Mutating a minibinder against a Parcubacteria serine hydrolase

The target is a serine hydrolase family protein from the Parcubacteria group.

Target sequence: MIKRVFLIHGWGGKPDNHWFPWLSWELKSRGFDVYALTMPHADAPKVSEWVVTIKDAVGRPDKETFFVGHSLGCIAVVRYIEQLQKTARVGGCVFVAGFLSDLGIPEVEDFVNTPLDVGKAKSHCPKFVTIFSDNDSYISMEKSLEFQKALGAKAILERGKGHFSKKEGVDALPSVFRSIIEMSE

Starting binder sequence: SAERIRMLRELLEDVERQIREVKEEMAEEEEEDEDGDEDSYASYASRARDLRNLEELKKQVIELLEEAQ

Predicted starting complex, target first:
Amino acid sequence: MIKRVFLIHGWGGKPDNHWFPWLSWELKSRGFDVYALTMPHADAPKVSEWVVTIKDAVGRPDKETFFVGHSLGCIAVVRYIEQLQKTARVGGCVFVAGFLSDLGIPEVEDFVNTPLDVGKAKSHCPKFVTIFSDNDSYISMEKSLEFQKALGAKAILERGKGHFSKKEGVDALPSVFRSIIEMSE
Amino acid sequence: SAERIRMLRELLEDVERQIREVKEEMAEEEEEDEDGDEDSYASYASRARDLRNLEELKKQVIELLEEAQ
């Protein structure tokens, strides 16, 4: 069976952001198909457009369909999962620097204005991993733990990684790779 | 701050609970695993990895609590 991993960047991002190229190469070497998506209007994002983009790229999801999100990309994936048909299932999600509530940033409010339907998200996705740092300047640990708790996710703390950006020295992220390998077994 | 310490203590309690649950599951499987079933080995290996990850997280949270206090 072919396992597929979809990578969703954050606000103002691109499909080759940060550690995405490194992760794509590592996962492809293990037989995964990897799709780093270009999200529409990344500097002025709209949740409806991002969800449609994910839906169109994924087509029919199944238990061998996995997601990796960074920052805003995390909640975008959750919003995609919430709209799945009742019987649809995905294999799992790994969320780096995720959040589900207001950050005081107008450009991303669209994604968090509606309460997360946790029960619905969990009914479609059996495995969540959240990866967060202790010094993220956008996502406080309080916000990170709120997101982790809401999803019932496994928690991974990466000390000193900031917002997990290339400018902060994060151009590889082995914890994401290990998480995908482990949840896809 | 007090909010940060509270959050870290709650996380520590949750991690410790998960460690206990995983250890109990592993101990129960060892008692029942006389036949060496392949599915049992895969499940046990998965739980052993979970335990290692939880122990690392526990260590990190304790370090953050020490720094905050």

Nothing here was tested at the bench: every structure and every effect on binding is a model's prediction.

The first variant, E3F/R4V/E10Y/E67Q, scores far below the starting design, which remains the running best. In the binder's first helix, E3 lies near the like-charged target E142, R4 grazes target D134 and M141, and E10 has no stable contact. In the second helix, E67 forms a salt bridge with target R159, which neutral glutamine cannot keep. The variant cannot be placed reliably, and no single mutation can be blamed.

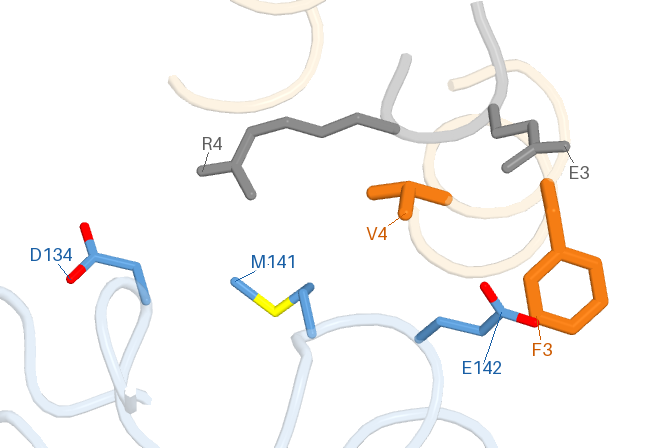
Binder mutations R4V and E3F beside target D134, M141 and E142, with old side chains gray, new ones orange and target residues blue. Dashes in these pictures mark polar contacts in a single prediction; the discussion ignores those that don't recur across predictions.

With Q60R, predicted affinity decreases. Binder Q60, in the second helix, rests against target L157 and hydrogen bonds to its backbone. Arginine reaches a salt bridge with target D134, but gives up that hydrogen bond and brings positive charge close to target R159. The binder also shifts, and its R49 loses target E182 and E185. These losses appear to outweigh the new pairings.

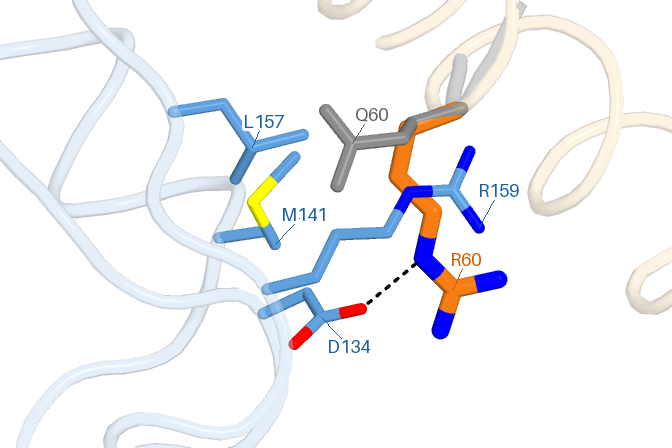
Q60R with target D134, M141, L157 and R159, the old binder overlaid on the new pose.

E3P/R4Y/L57E/L64H is far inferior by the score. Binder L57 covers target L157, while L64 lies against target D134, M141 and R159. Replacing both leucines with more polar residues plausibly weakens the hydrophobic face of the second helix, though the proline and tyrosine in the first may also contribute. No dependable pose emerges.

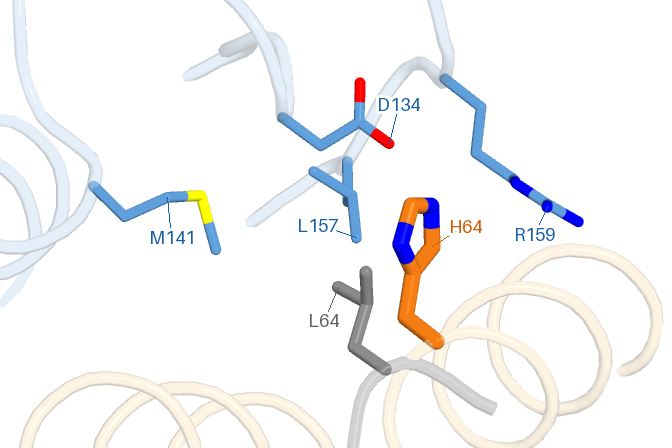
L64H beside target D134, M141, L157 and R159.

E3D/L11Y/L57I/E67R scores about level with the running best and is not kept. The binder adopts a different pose. Its Y11 extends the old leucine's contact with target L145 to E146 and K149 and hydrogen bonds to the E146 backbone, while I57 adds target F132 and A155 to L157. D3 no longer crowds target E142, but R67 loses the bridge to target R159. Gains and losses may simply cancel.

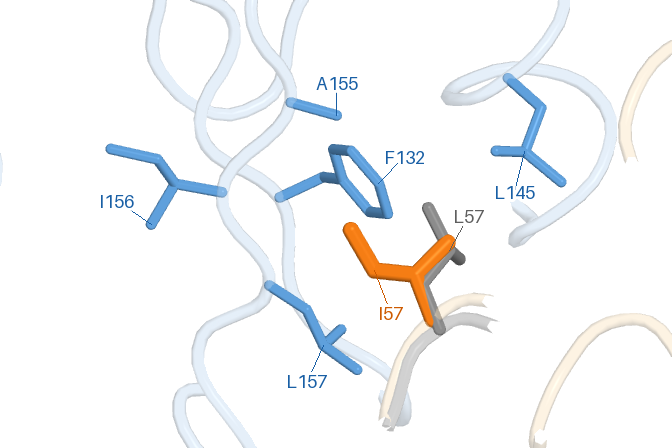
L57I with target F132, L145, A155, I156 and L157, the old binder overlaid on the new pose.

L57V/Q60L is much less likely to bind, by the model, and has no trustworthy placement. Both binder positions originally touch target L157. Valine has a shorter reach than leucine, and leucine cannot supply glutamine's side-chain hydrogen bond, so either could loosen the hold on this strand.

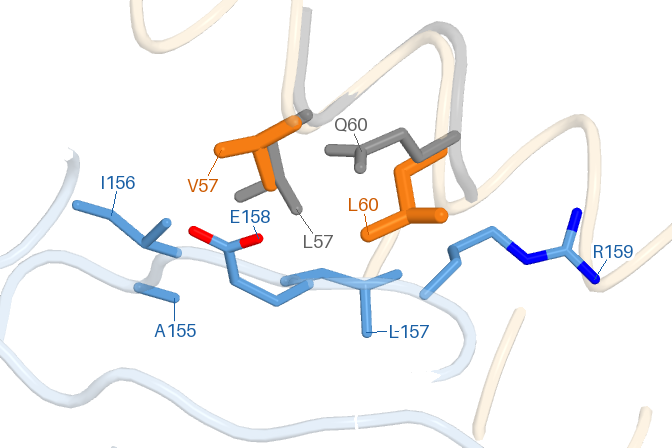
Q60L and L57V overlaid on the earlier pose, beside target A155, I156, L157, E158 and R159.

Predicted affinity decreases sharply for Q60I/E67W. The hydrophobic replacements can make neither the hydrogen bond from binder Q60 to target L157 nor the salt bridge from binder E67 to target R159. The pose becomes uncertain, suggesting that added nonpolar surface is a poor trade for these polar links.

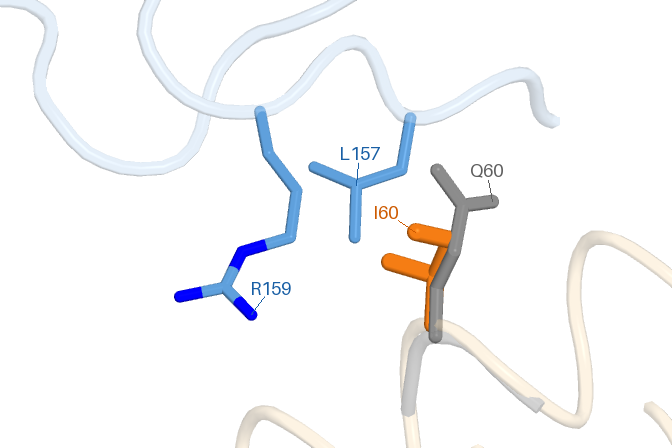
Q60I overlaid on the earlier pose, beside target L157 and R159.

K58E scores far below the running best. Binder K58, in the second helix, has no lasting contact with the target, so the contacts do not explain why the model can no longer place the binder. Extra negative charge on an already acidic protein is one possible cause.

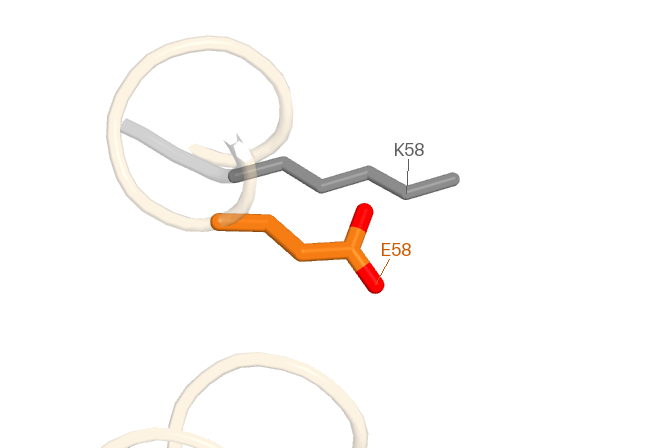
K58E, with no target residue near enough to be drawn.

Q60E is greatly inferior by the score and yields no reliable pose. Glutamate is nearly the shape of glutamine, but it is charged and lacks the amide hydrogen bond donor. The result suggests that the backbone of target L157 needs a polar partner of the right kind, and that matching size is not enough.

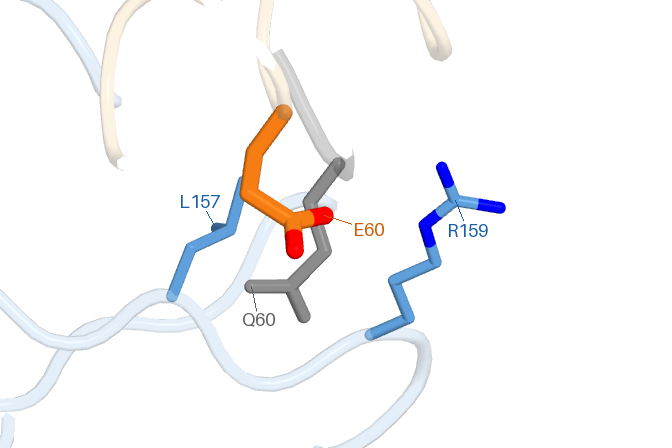
Q60E beside target L157 and R159.

For R4E/V15T/K59R/E63S, predicted affinity decreases steeply. Binder V15 and K59 have no regular target partners. E63S removes the charge that pairs with target R159, and R4E puts an acid near target D134. Both are plausible costs, but the mutations are not separated and the variant's pose is unresolved.

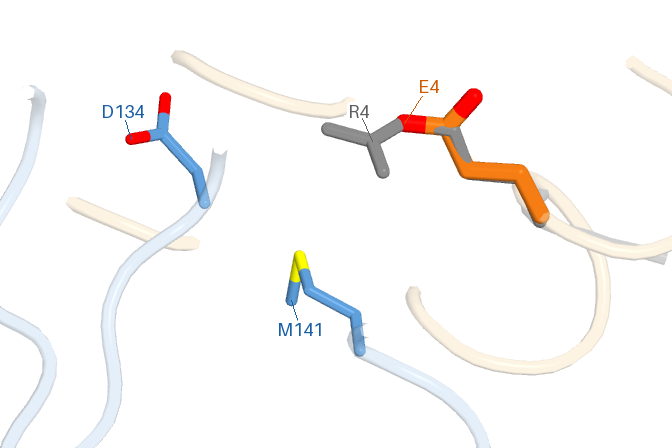
R4E overlaid on the earlier pose, beside target D134 and M141.

Q60Y leaves the binder far less likely to bind, by the model, with no convincing pose. Tyrosine can donate a hydrogen bond, but from the tip of a bulky, rigid ring that probably cannot meet the target L157 backbone as glutamine does.

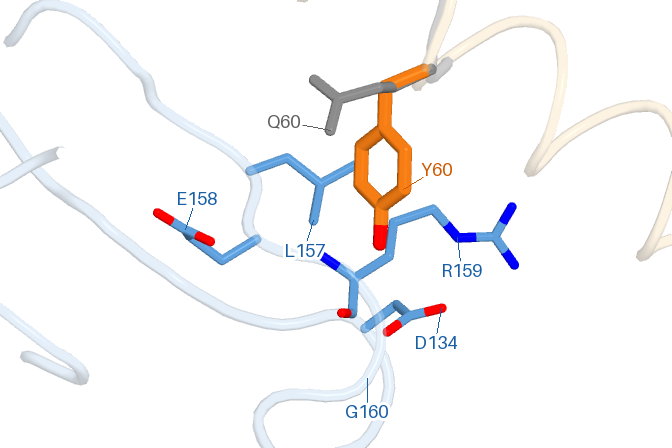
Q60Y overlaid on the earlier pose, beside target D134, L157, E158, R159 and G160.

L64N scores far below the running best and cannot be positioned with any certainty. Binder L64 offers a nonpolar surface to target M141 and to its neighbors D134 and R159. Polar asparagine is likely a poor substitute against the methionine, and it is also less favorable in a helix.

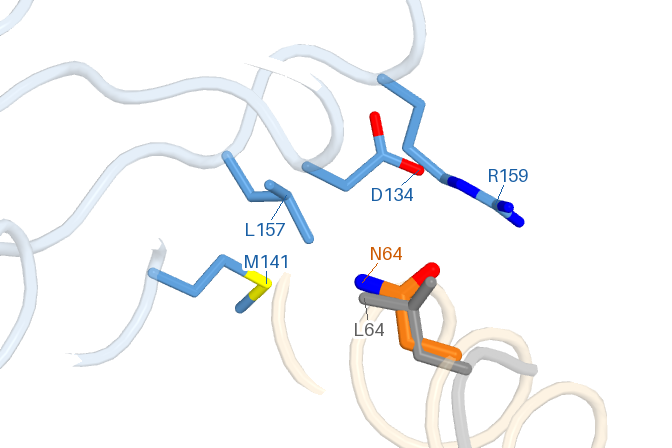
L64N overlaid on the earlier pose, beside target D134, M141, L157 and R159.

With E3I, predicted affinity decreases greatly and the pose is lost. This is instructive because binder E3 looks like a liability beside the like-charged target E142. Removing the repulsion is evidently not sufficient; a branched hydrophobic residue may suit neither this acidic surface nor the start of a helix.

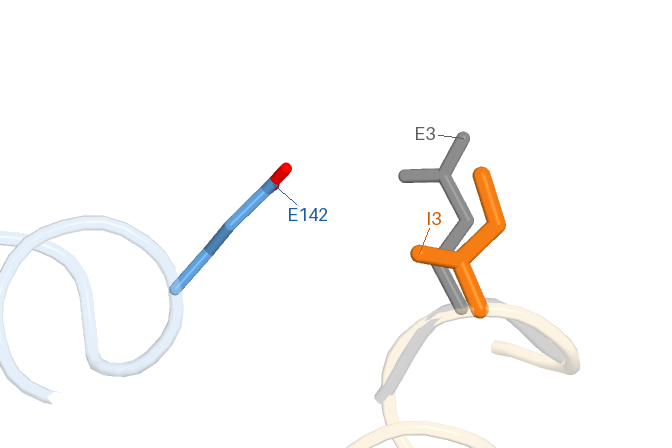
E3I overlaid on the earlier pose, beside target E142.

L64P is far inferior by the score, again without a credible pose. Proline lacks the leucine's reach toward target M141, and its missing backbone amide hydrogen probably distorts the stretch of binder helix that presents E63 and E67 to target R159.

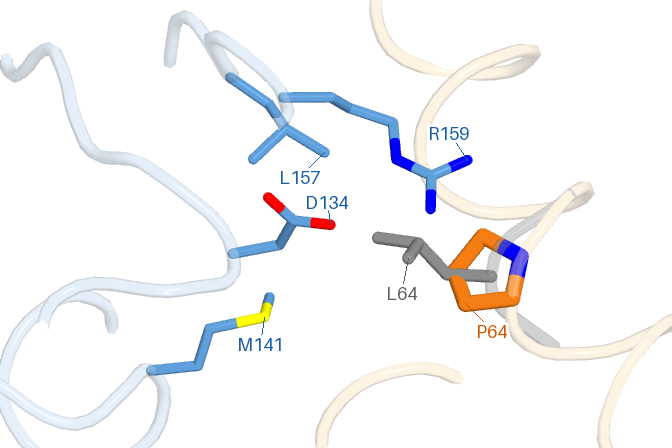
L64P overlaid on the earlier pose, beside target D134, M141, L157 and R159.

A42K scores above the starting design and becomes the running best. Neither alanine nor lysine at this position in the binder's second helix holds a contact with the target, so the contacts offer no explanation. The mutation makes the binder less negative, the reverse of K58E, which hints at an effect of overall charge.

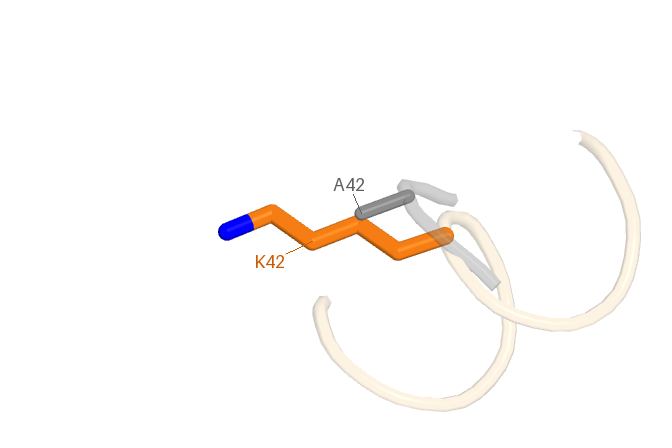
A42K, with no target residue near enough to be drawn.

Adding E3R/M7L to the A42K design increases predicted affinity, and both mutations are carried forward. Where binder E3 faced a like charge, R3 lies along target E142 and E146 and forms a salt bridge with E146. Binder L7 keeps the methionine's contacts with target E142 and L145 but leaves M141. Nearby, binder S1 hydrogen bonds to target E142, and R4 settles against M141 and E142. Binder L11, D50 and L57 lose their respective contacts with target L145, K154 and L157. Charge complementarity is an attractive explanation, although the two mutations must share the credit.

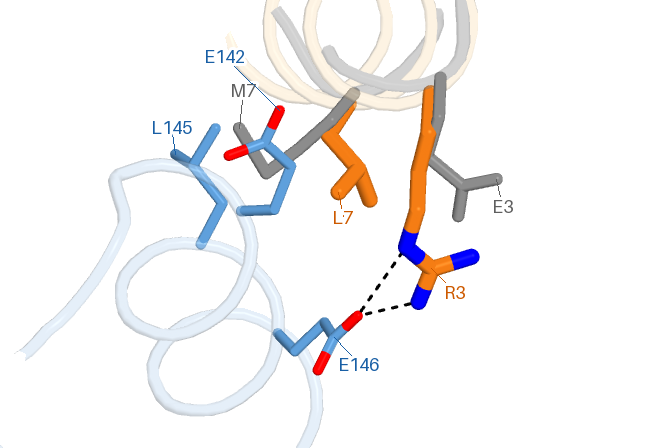
M7L and E3R with target E142, L145 and E146, the old binder overlaid on the new pose.

R3F/L7A/L57F/L64I is much less likely to bind than the new running best, by the model. Phenylalanine cannot keep the bridge from binder R3 to target E146, and alanine strips away most of the side chain covering target L145. F57 adds bulk by target A155, and I64 alters the shape facing target L157 and R159. With no reliable pose, their separate effects are unknown.

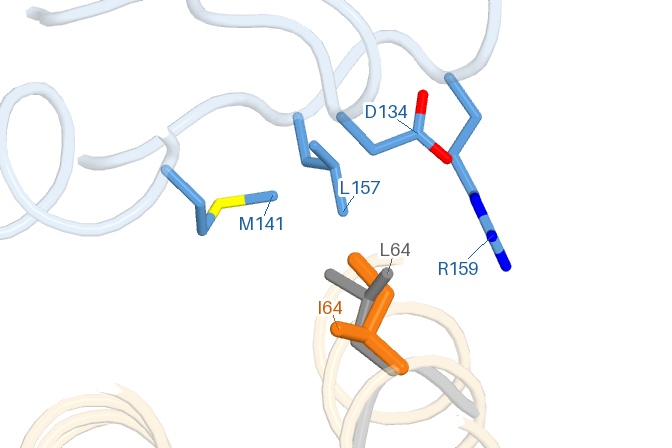
L64I overlaid on the earlier pose, beside target D134, M141, L157 and R159.

R4L/S46R/N53S/L64V is superior by the score and becomes the running best. Binder L4 gives up the arginine's salt bridge with target E142 but stays against M141. V64 trades contact with target L157 for M141 while keeping R159, and binder L11 now meets target A155. In the second helix, R46 only brushes target E185, which serine did not reach, and S53 drops a faint contact with target E182. Hydrophobic cover of M141 from both helices may account for the gain, but no mutation is isolated.

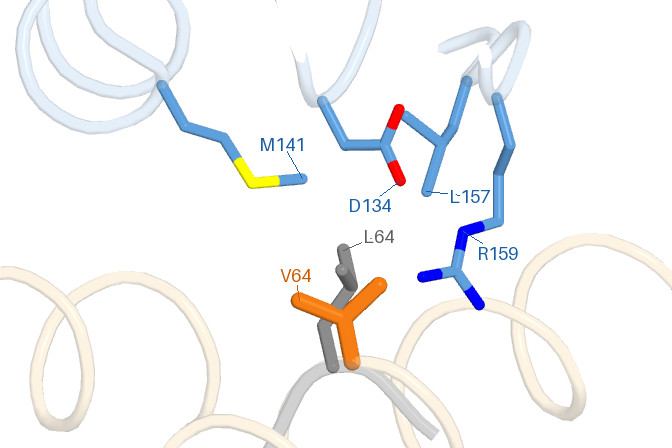
L64V beside target D134, M141, L157 and R159.

R3F/L7I/L8V/R46I scores far below the running best and is discarded. Binder R3, by now bridging both target E142 and E146, loses its charge, as does R46 near target E185. The leucines at binder positions 7 and 8, which lie against target L145, become beta-branched residues that are less favorable in a helix. Any of these could explain why the model finds no clear pose.

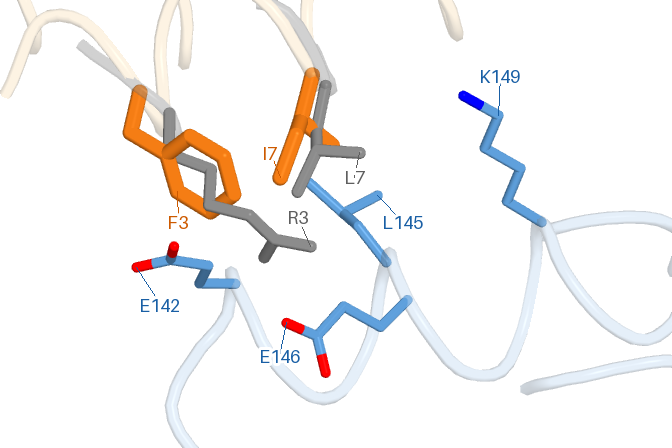
R3F and L7I overlaid on the earlier pose, beside target E142, L145, E146 and K149.

The overall best design carries E3R/R4L/M7L/A42K/S46R/N53S/L64V. It scores far above the starting design, and its interface is predicted with confidence.

Final binder sequence: SARLIRLLRELLEDVERQIREVKEEMAEEEEEDEDGDEDSYKSYARRARDLRSLEELKKQVIEVLEEAQ

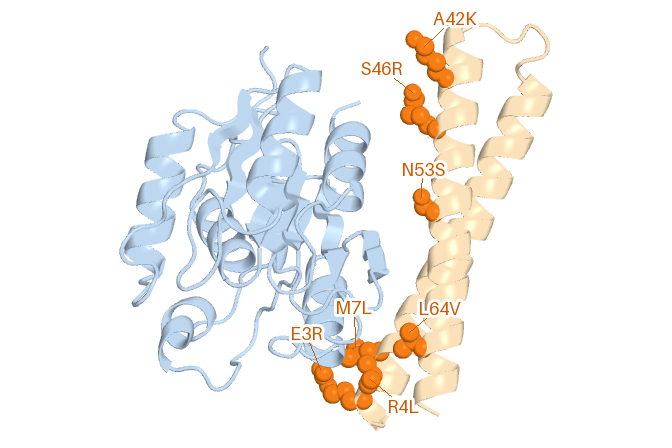
The whole final complex, with the target pale blue, the binder pale orange and the side chains that differ from the start as orange spheres.

The predictions favor a binder with a hydrophobic center and matched charges around it. Binder L4 and V64 cover target M141, L7 and L8 meet target L145, and L11 and L57 meet target A155. Aliphatic side chains suit these positions, though the exact choices mostly come from combined mutations. Around them, the model favors arginine at binder position 3, facing target E142 and E146. The best design also retains binder R49 against target E182 and E185, E10 against target K149, and E63 and E67 against target R159. Glutamine at binder position 60, hydrogen bonded to the backbone of target L157, is the clearest preference, since every variant that replaces it scores lower.

The predictions argue against replacing that glutamine, putting asparagine or proline at binder position 64, or placing a hydrophobic residue at position 3. Away from the interface, they favor lysine at binder position 42 and disfavor glutamate at 58, so even residues without target contacts deserve attention.